Q: Which surface of the target does the binder cover? The target is an acyl-CoA N-acyltransferase, and the binder is a nanobody.

Target sequence: MSNKSDPLNIRYRKANINDLPLIVTFLLEDELGKTRENKQSVLDQRYVDAFYKIDIDPNQYLMIVENDDEIIGTCHLTIMPSLTFTGQTRMQIEAVRVSEQFRGQKIGEWMMSAAINYGKSKGASIIQLTTNKKRLRAKKFYEKLGFEASHEGMKLYLEKKQ

Starting nanobody: QVQLQESGGGLVQAGGSLRLSCAASGNGLDDYTFGWYRQAPGKEREFVAGILTSGTLYADSVKGRFTISRDNAKNTVYLQMNSLKPEDTAVYYCAAKNFDDSEKYWGQGTQVTVSS

Computed backbone of the complex, before any changes:
Amino acid sequence: MSNKSDPLNIRYRKANINDLPLIVTFLLEDELGKTRENKQSVLDQRYVDAFYKIDIDPNQYLMIVENDDEIIGTCHLTIMPSLTFTGQTRMQIEAVRVSEQFRGQKIGEWMMSAAINYGKSKGASIIQLTTNKKRLRAKKFYEKLGFEASHEGMKLYLEKKQ
Amino acid sequence: QVQLQESGGGLVQAGGSLRLSCAASGNGLDDYTFGWYRQAPGKEREFVAGILTSGTLYADSVKGRFTISRDNAKNTVYLQMNSLKPEDTAVYYCAAKNFDDSEKYWGQGTQVTVSS
């Protein structure tokens, strides 16, 4: 069944441990800036440990987007209760990845709409994300969806990787 | 829960046009994707057109001839069918699906018959 036969079969679900190798593949491809066949064949235990920390946390949701049985995208959602705005809840979106064969904007837009829908169902009224300043197409994509680049992202790295 | 009611089917000559309507009711309709499917006698139901939050999609057999659209104020989805052919004869069904649902909601269907 091709992904063009029935686009209403696109759905999201929560990731399980069996999805983790593919999720890591999506992450590695983006970090390297292109698709590489040198994907690690051994799943680093640190990914497994992180997955279970995410999985047990009721405020975290690792989303898988499928077309029929084919995984076509992923993102990581974090619900953040807050005192600001008179106790409004926020949701952070991270690690947005879409399969390269499914060309970005339609599937990316669907996944972002699904993420927003998920956040609303958890009581979020503010959706937030950060994107690398060098990713101009990603910035335009999020702005098209209604995100506003109104704040500075600040990172402090406390520990260097070896 | 979503309820769907199709209308606008009928008999039309080849080369003609017809517009189907799908009235939707229920909660949270803004978050639903909608689509049109059809089933000809003795054949399986097939996708025709869909309107997602991200845009529209069409089966190759109808591309350029059919247009799906949505009027959010009326909660109604339309299928404009132009340049109709005898092979377009079928019962047309409206369907709706939420982002995390595994199943679709279906209407009762409306008959379209294209005579040569």

A: It covers the target's N-terminal loop and the following strand, roughly Asp6 to Tyr12, and a neighbouring loop and helix from Lys106 to Asn117. Numbering is sequential along each chain, not by an antibody scheme. Structures and outcomes alike are computed by a model, with no assay behind them. Each candidate is built on, and compared with, the best design so far, called the reference.

Q: What does Thr53→Leu do in the binder's CDR2?

A: Thr53 hydrogen-bonds to Ser113 on the target helix. The candidate ranks worse, so the starting design remains the reference. The model cannot place it reliably; leucine has no hydroxyl for that bond, and its bulk may fit poorly.

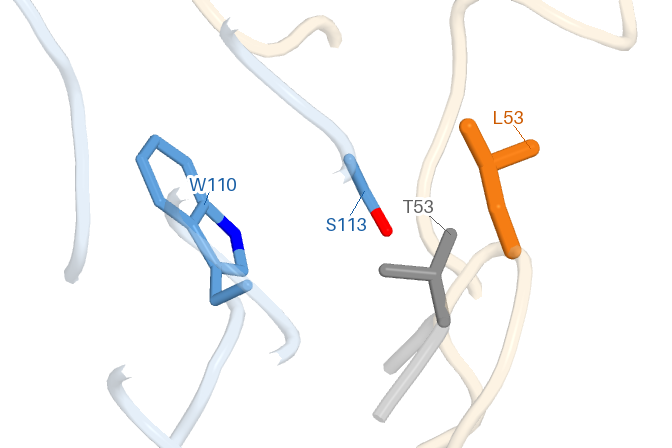
Thr53→Leu, with the old side chain in gray, the new one in orange, and target Trp110 and Ser113 in blue. Throughout, dashed lines are the polar contacts of just the one model drawn; some don't hold up in repeat predictions, and the text doesn't count them.

Q: And Thr53→Glu?

A: This replaces the same partner of target Ser113. It gives a poorer predicted binder, again without a dependable pose, and is dropped. Since both a greasy and a charged replacement fall short, the site probably prefers something small and polar.

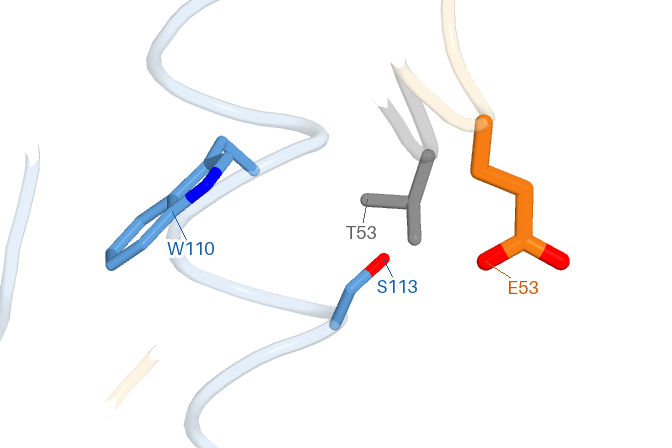
Thr53→Glu, laid onto the reference pose beside target Trp110 and Ser113.

Q: What about Leu52→His, Lys97→Arg and Phe99→Leu together?

A: Leu52 rests against target Trp110. In CDR3, Lys97 touches target Leu8 and hydrogen-bonds to the Ile10 backbone, while Phe99 pairs backbones with target Tyr12 and contacts Tyr12, Trp110, Ser113, Ala114 and Asn117. The combination ranks worse and is set aside. Its placement is uncertain, and no single edit can be blamed.

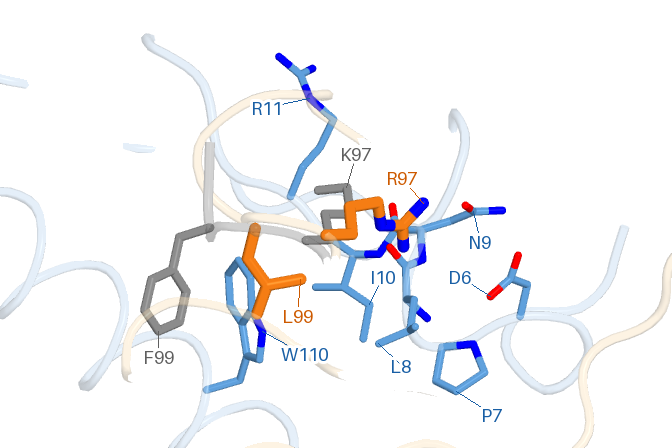
Phe99→Leu and Lys97→Arg, laid onto the reference pose near target Asp6 through Arg11 and Trp110.

Q: How does Leu57→Tyr fare?

A: Leu57, in CDR2, lies against target Pro7 and Lys106. With tyrosine, the nanobody is predicted to bind far more tightly and becomes the reference. Tyr57 keeps both contacts and adds a hydrogen bond to the Lys106 backbone, while the bond to target Ser113 passes from binder Thr53 to Ser54. A flat ring suited to lying against proline, tipped with a hydroxyl, plausibly explains the gain.

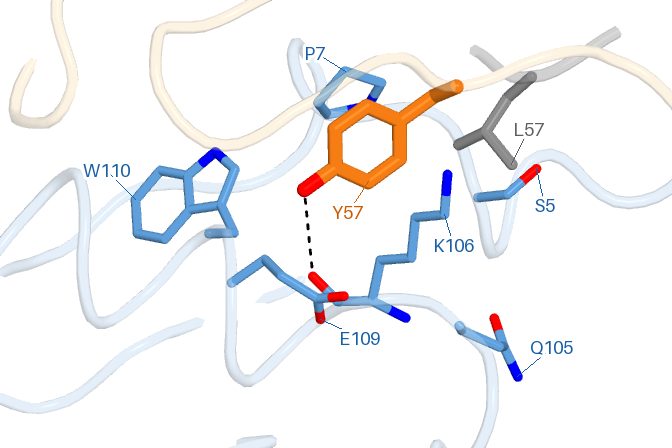
Leu57→Tyr among target Pro7, Lys106, Glu109 and Trp110.

Q: What follows from reversing a charge with Glu103→Lys?

A: Glu103, in CDR3, has no lasting contact with the target. The ranking is essentially unchanged, and the edit is not kept. Lysine finds no steady partner either, which probably explains the indifference, although binder Tyr57 picks up a bond to the target's Trp110 backbone.

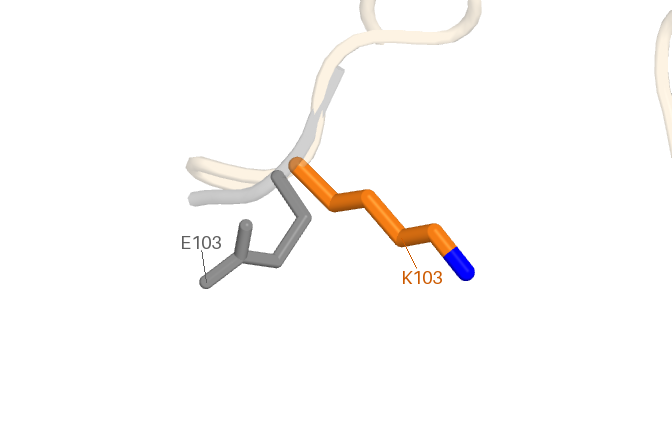
Glu103→Lys, with no target residue near enough to draw.

Q: What happens with Phe99→Ile?

A: Phe99 spans the target's strand at Tyr12 and its helix from Trp110 to Asn117. This candidate ranks far worse, leaving the reference in place. No reliable pose emerges. Isoleucine branches next to the backbone and may disturb the pairing with Tyr12, while nothing replaces the ring's reach to the helix.

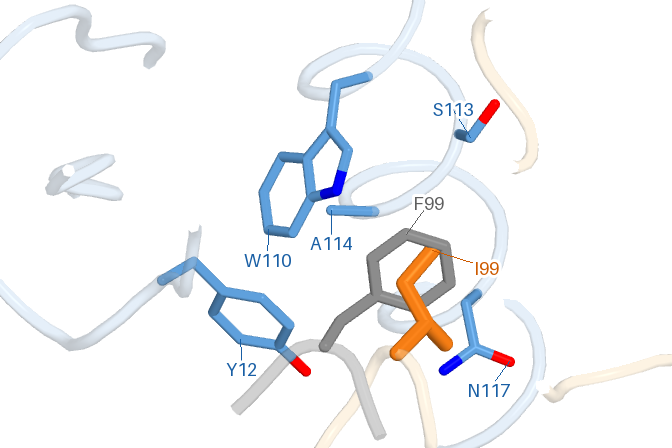
Phe99→Ile beside target Tyr12, Trp110, Ser113, Ala114 and Asn117.

Q: And Phe99→Leu by itself?

A: It removes the same ring between strand and helix. Binding is predicted to be weaker, so phenylalanine stays. Leu99 retains the backbone bond and most contacts but no longer reaches target Ser113. Binder Asp31 lets go of target Asn117, which bonds to the binder's Asp30 backbone instead, and Ser54 stops packing against target Glu109. Leucine seems to cover the helix less fully.

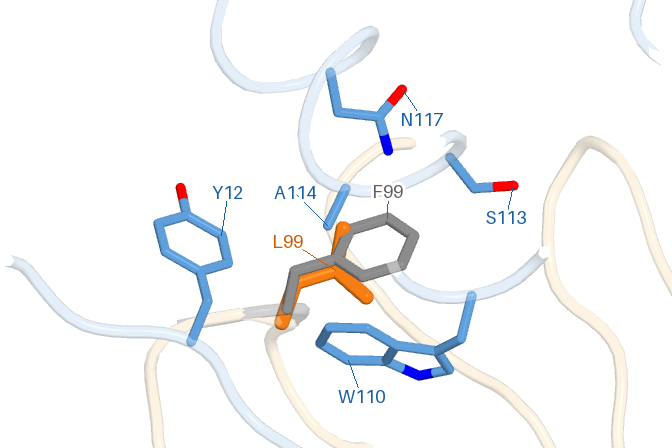
Phe99→Leu with target Tyr12, Trp110, Ser113, Ala114 and Asn117.

Q: What does Lys97→Met do?

A: Lys97 lies along target Leu8 and donates a hydrogen bond to the Ile10 backbone. The result is a far poorer predicted binder, which is discarded. The model settles on no trustworthy arrangement. Methionine offers a similarly long chain without the charged amino group, suggesting that this tip matters.

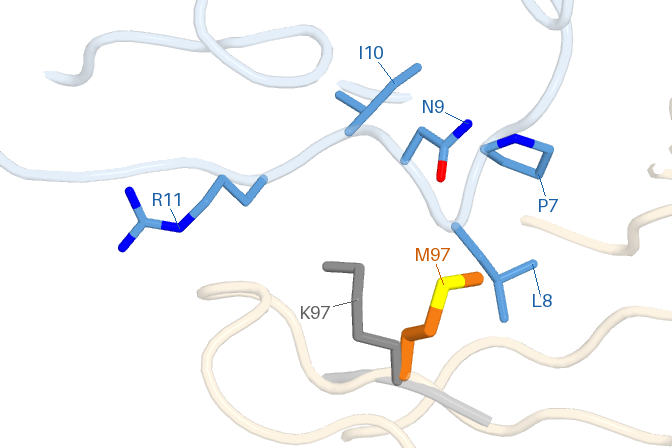
Lys97→Met, laid onto the reference pose along target Pro7 through Arg11.

Q: How about Thr33→Val in CDR1?

A: In the reference, Thr33 touches target Pro7 and Leu8. Valine ranks better and joins Tyr57 in the new reference. It keeps both contacts, while binder Leu52 now meets target Ser113 and Tyr57 bonds to the Trp110 backbone. Exchanging a hydroxyl for a methyl preserves the shape and probably suits these nonpolar neighbours.

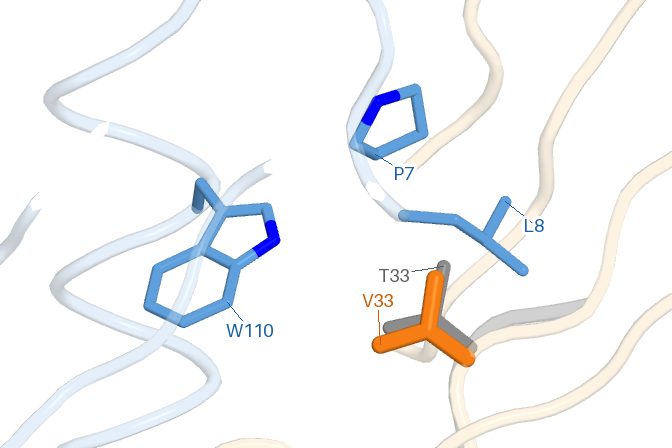
Thr33→Val next to target Pro7, Leu8 and Trp110.

Q: What comes of Tyr57→Arg?

A: Tyr57 sits against target Pro7 and Lys106, bonding to the backbones of Lys106 and Trp110. The candidate is predicted to bind far more weakly and is not kept. Arginine preserves these contacts except the Trp110 bond, and binder Leu52 trades target Ser113 for Pro7. Since the Lys106 bond survives, tyrosine's advantage likely involves its rigid ring and how that positions the hydroxyl.

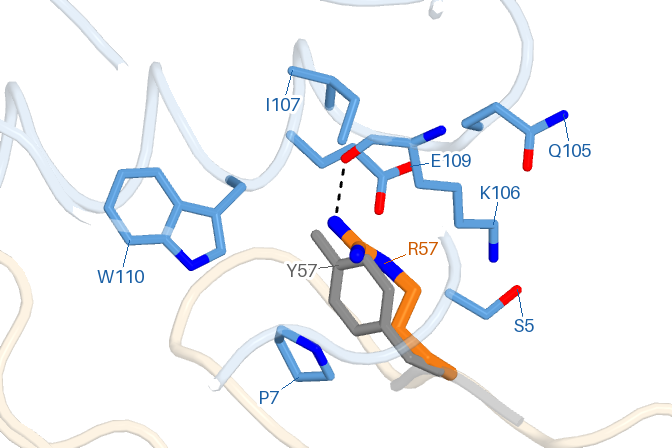
Tyr57→Arg among target Pro7, Lys106, Glu109 and Trp110.

Q: And Leu52→His alone?

A: Leu52 contacts target Trp110 and Ser113. Histidine ranks far worse, so the reference stands. It only grazes those two residues, and binder Ser54 loses its hydrogen bonds to target Glu109 and Ser113. A polar ring may be a poor cover for Trp110, loosening the adjoining part of CDR2.

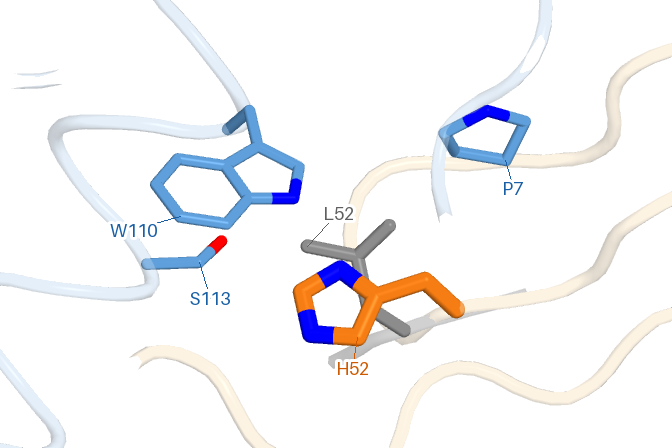
Leu52→His near target Pro7, Trp110 and Ser113.

Q: What about combining Asp31→Ser, Gly35→Tyr and Ala96→Glu?

A: In CDR1, Asp31 touches and hydrogen-bonds to target Asn117; Gly35 and CDR3's Ala96 just brush target Leu8. This is a much poorer predicted binder, and none of the edits is retained. It has no dependable pose. Bulk and charge near Leu8 could be responsible, as could the removal of Asp31, but their effects cannot be separated.

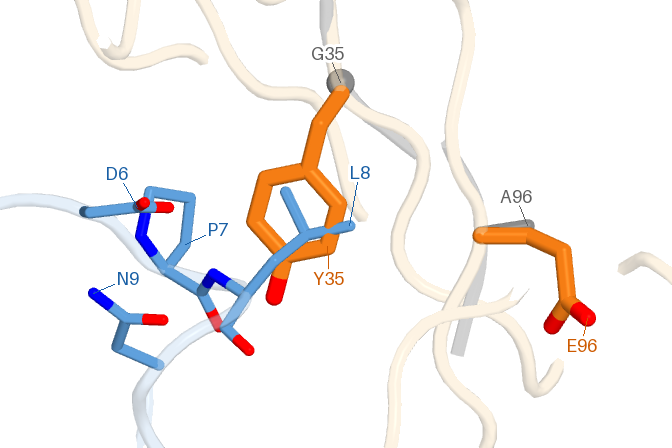
Gly35→Tyr and Ala96→Glu, laid onto the reference pose by target Asp6 through Asn9.

Q: How do Leu52→Phe, Gly55→Val and Phe99→Pro fare together?

A: Leu52 touches target Trp110 and Ser113, Gly55 in CDR2 has no steady partner, and Phe99 bridges target Tyr12 and the helix. The candidate ranks better, and all three edits enter the reference.

Pro99 keeps the backbone bond to Tyr12 and contacts with Tyr12 and Trp110, giving up the rest of the helix. Phe52 covers Trp110, Ser113 and now Ala114, and Val55 reaches target Glu109. Binder Thr53 touches and bonds to Ser113, whereas Asp31 loses its bond to Asn117 and Ser54 its hold on Glu109. CDR2 may be taking over helix coverage from position 99, though no edit can be credited alone.

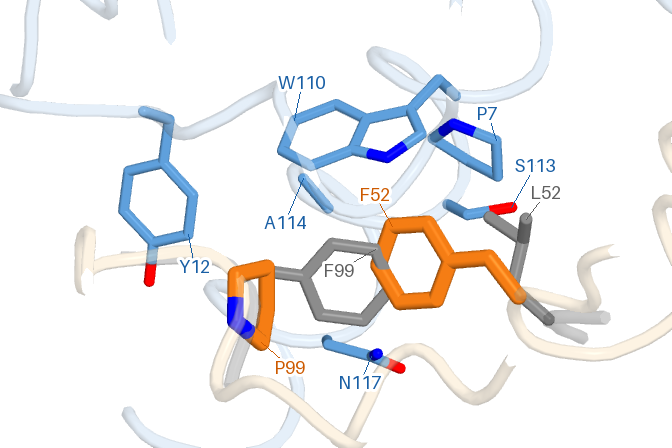
Phe99→Pro and Leu52→Phe with target Tyr12, Trp110, Ser113 and Ala114.

Q: What does Val55→Lys do?

A: Val55 leans on target Glu109. Predicted binding is weaker with lysine, so valine stays. Lys55 only skims target Glu109, Ser113 and Leu145, forming no salt bridge, and binder Thr53 no longer packs against Ser113. Compact packing appears more useful here than an opposite charge on a flexible chain.

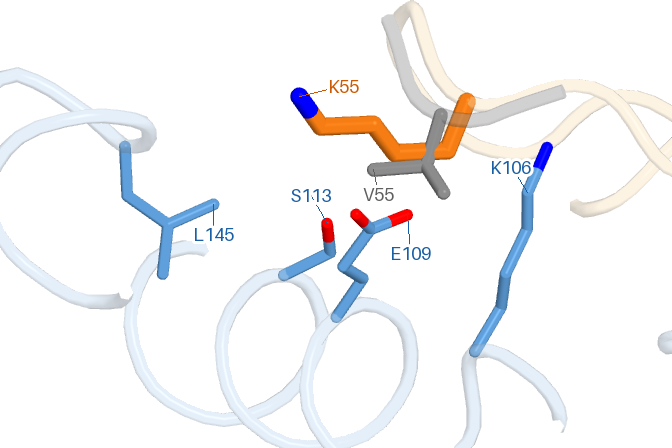
Val55→Lys near target Lys106, Glu109, Ser113 and Leu145.

Q: And Val33→Asn, Tyr57→Gln and Asp101→Val?

A: Val33 contacts target Pro7, Leu8 and Trp110; Tyr57 touches Pro7 and Lys106 and bonds to the latter's backbone; Asp101, in CDR3, hardly meets target Arg11. The set ranks far worse and is dropped.

The binder shifts. Asn33 bonds to the Leu8 and Ile10 backbones, Gln57 bonds to the Pro7 backbone, and Val101 has no stable partner. Binder Phe52 leaves target Ser113 and gains Arg11 and Tyr12, while framework Tyr37 and Phe47 stop packing against target Asp6. The new hydrogen bonds apparently cannot replace the earlier fit, though each edit's share is unknown.

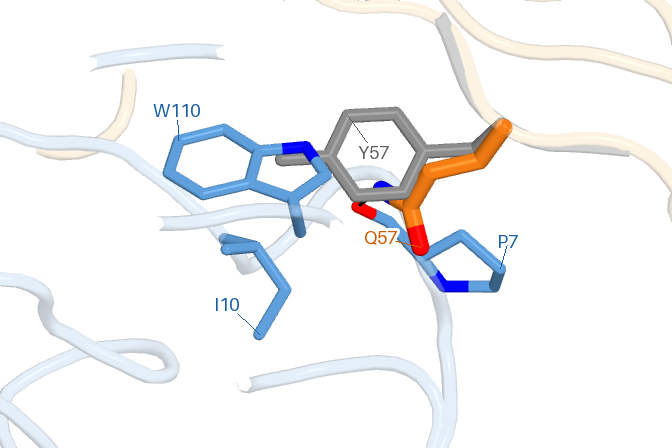
Tyr57→Gln, with the old binder laid onto the new pose, beside target Pro7, Ile10 and Trp110.

Q: What happens with Gly35→Pro, Pro99→Phe and Ser102→Lys?

A: Gly35 grazes target Leu8, Pro99 holds Tyr12 and Trp110, and Ser102 in CDR3 hydrogen-bonds to target Arg11. The candidate is predicted to bind much more weakly, and the reference holds. With no reliable pose, contacts cannot explain why. Proline might distort the backbone, lysine might repel Arg11, or Phe99 might crowd the binder's own Phe52.

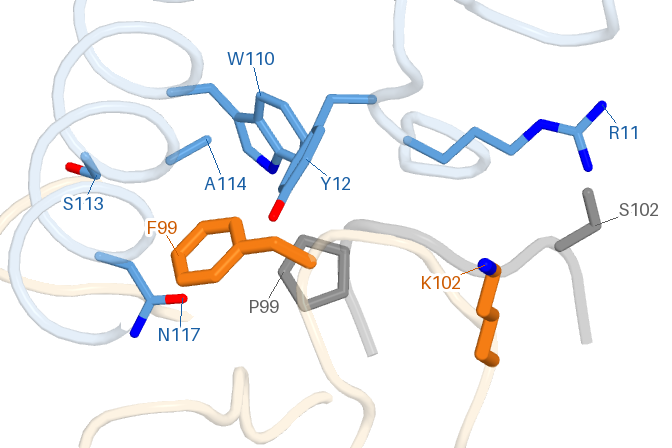
Pro99→Phe and Ser102→Lys near target Arg11, Tyr12, Trp110 and Asn117.

Q: How about Ala95→Phe?

A: Ala95, at the base of CDR3, is in only faint contact with target Leu8. Phenylalanine ranks far worse and is not adopted. It does pack against Leu8, as binder Phe47 now does, but Lys97 loses its packing there, as do Val33 at target Pro7 and Thr53 at Ser113. The ring probably acts as a wedge, displacing established contacts.

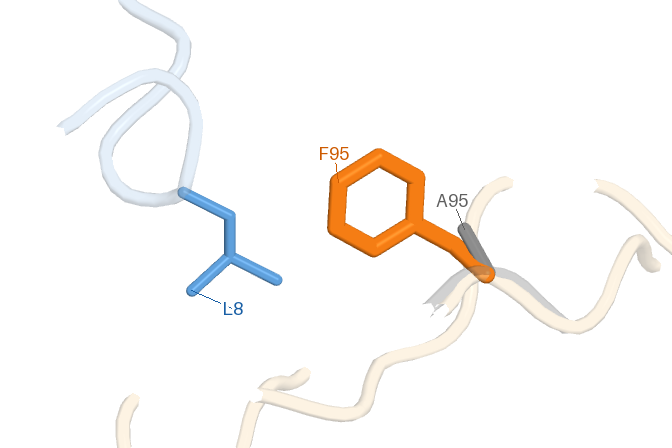
Ala95→Phe beside target Leu8.

Q: What does Asp101→Glu change?

A: Asp101 sits at the edge of contact with target Arg11. The candidate ranks about level with the reference, which is retained. Glutamate also scarcely reaches Arg11, so its extra length seems to add nothing.

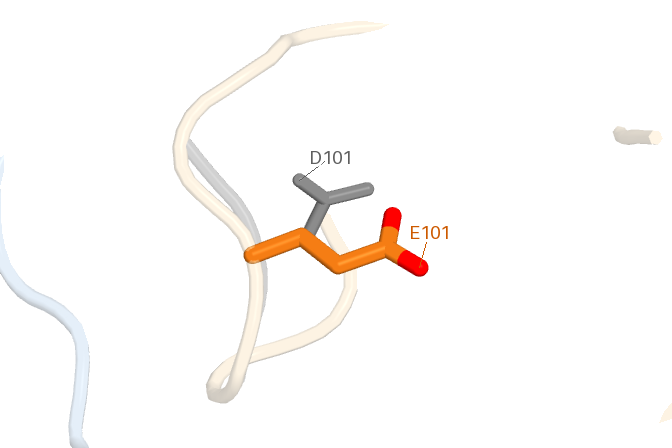
Asp101→Glu, with no target residue close enough to be shown.

Q: Which design is best overall?

A: The one carrying Thr33→Val, Leu52→Phe, Gly55→Val, Leu57→Tyr and Phe99→Pro. It is a far better predicted binder than the start, and its interface is modelled with confidence.

Its sequence: QVQLQESGGGLVQAGGSLRLSCAASGNGLDDYVFGWYRQAPGKEREFVAGIFTSVTYYADSVKGRFTISRDNAKNTVYLQMNSLKPEDTAVYYCAAKNPDDSEKYWGQGTQVTVSS

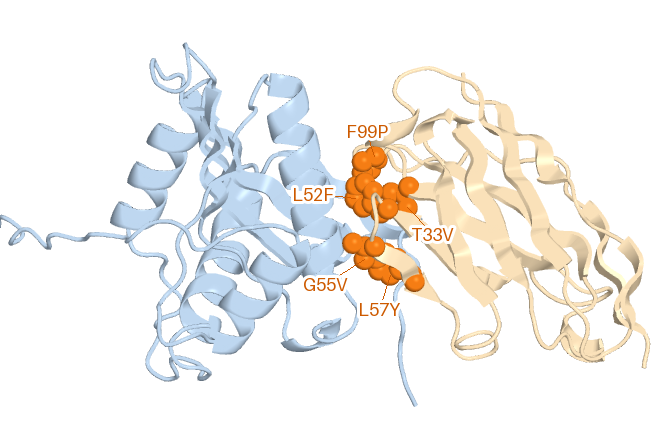
The final complex, with the target pale blue, the binder pale orange, and side chains that differ from the start as orange spheres.

Q: What does this target want from a binder?

A: The predictions favor close nonpolar cover of target Pro7, Leu8 and Trp110, with hydrogen bonds to the nearby backbone. Single edits support tyrosine at binder position 57, valine at 33 and 55, threonine at 53, a nonpolar residue at 52, and lysine at 97 to reach the Ile10 backbone. Position 99 pairs with target Tyr12: phenylalanine outranks leucine and isoleucine, while proline is supported only alongside Phe52 and Val55. Binder Tyr37, Phe47 and Lys104 also hold the target's N-terminal stretch, though they are never varied.

The predictions disfavor bulk at 95, histidine at 52, long charged side chains at 53, 55 or 57, and removal of the amino group at 97. The edits at peripheral positions 101 and 103, when made alone, change little.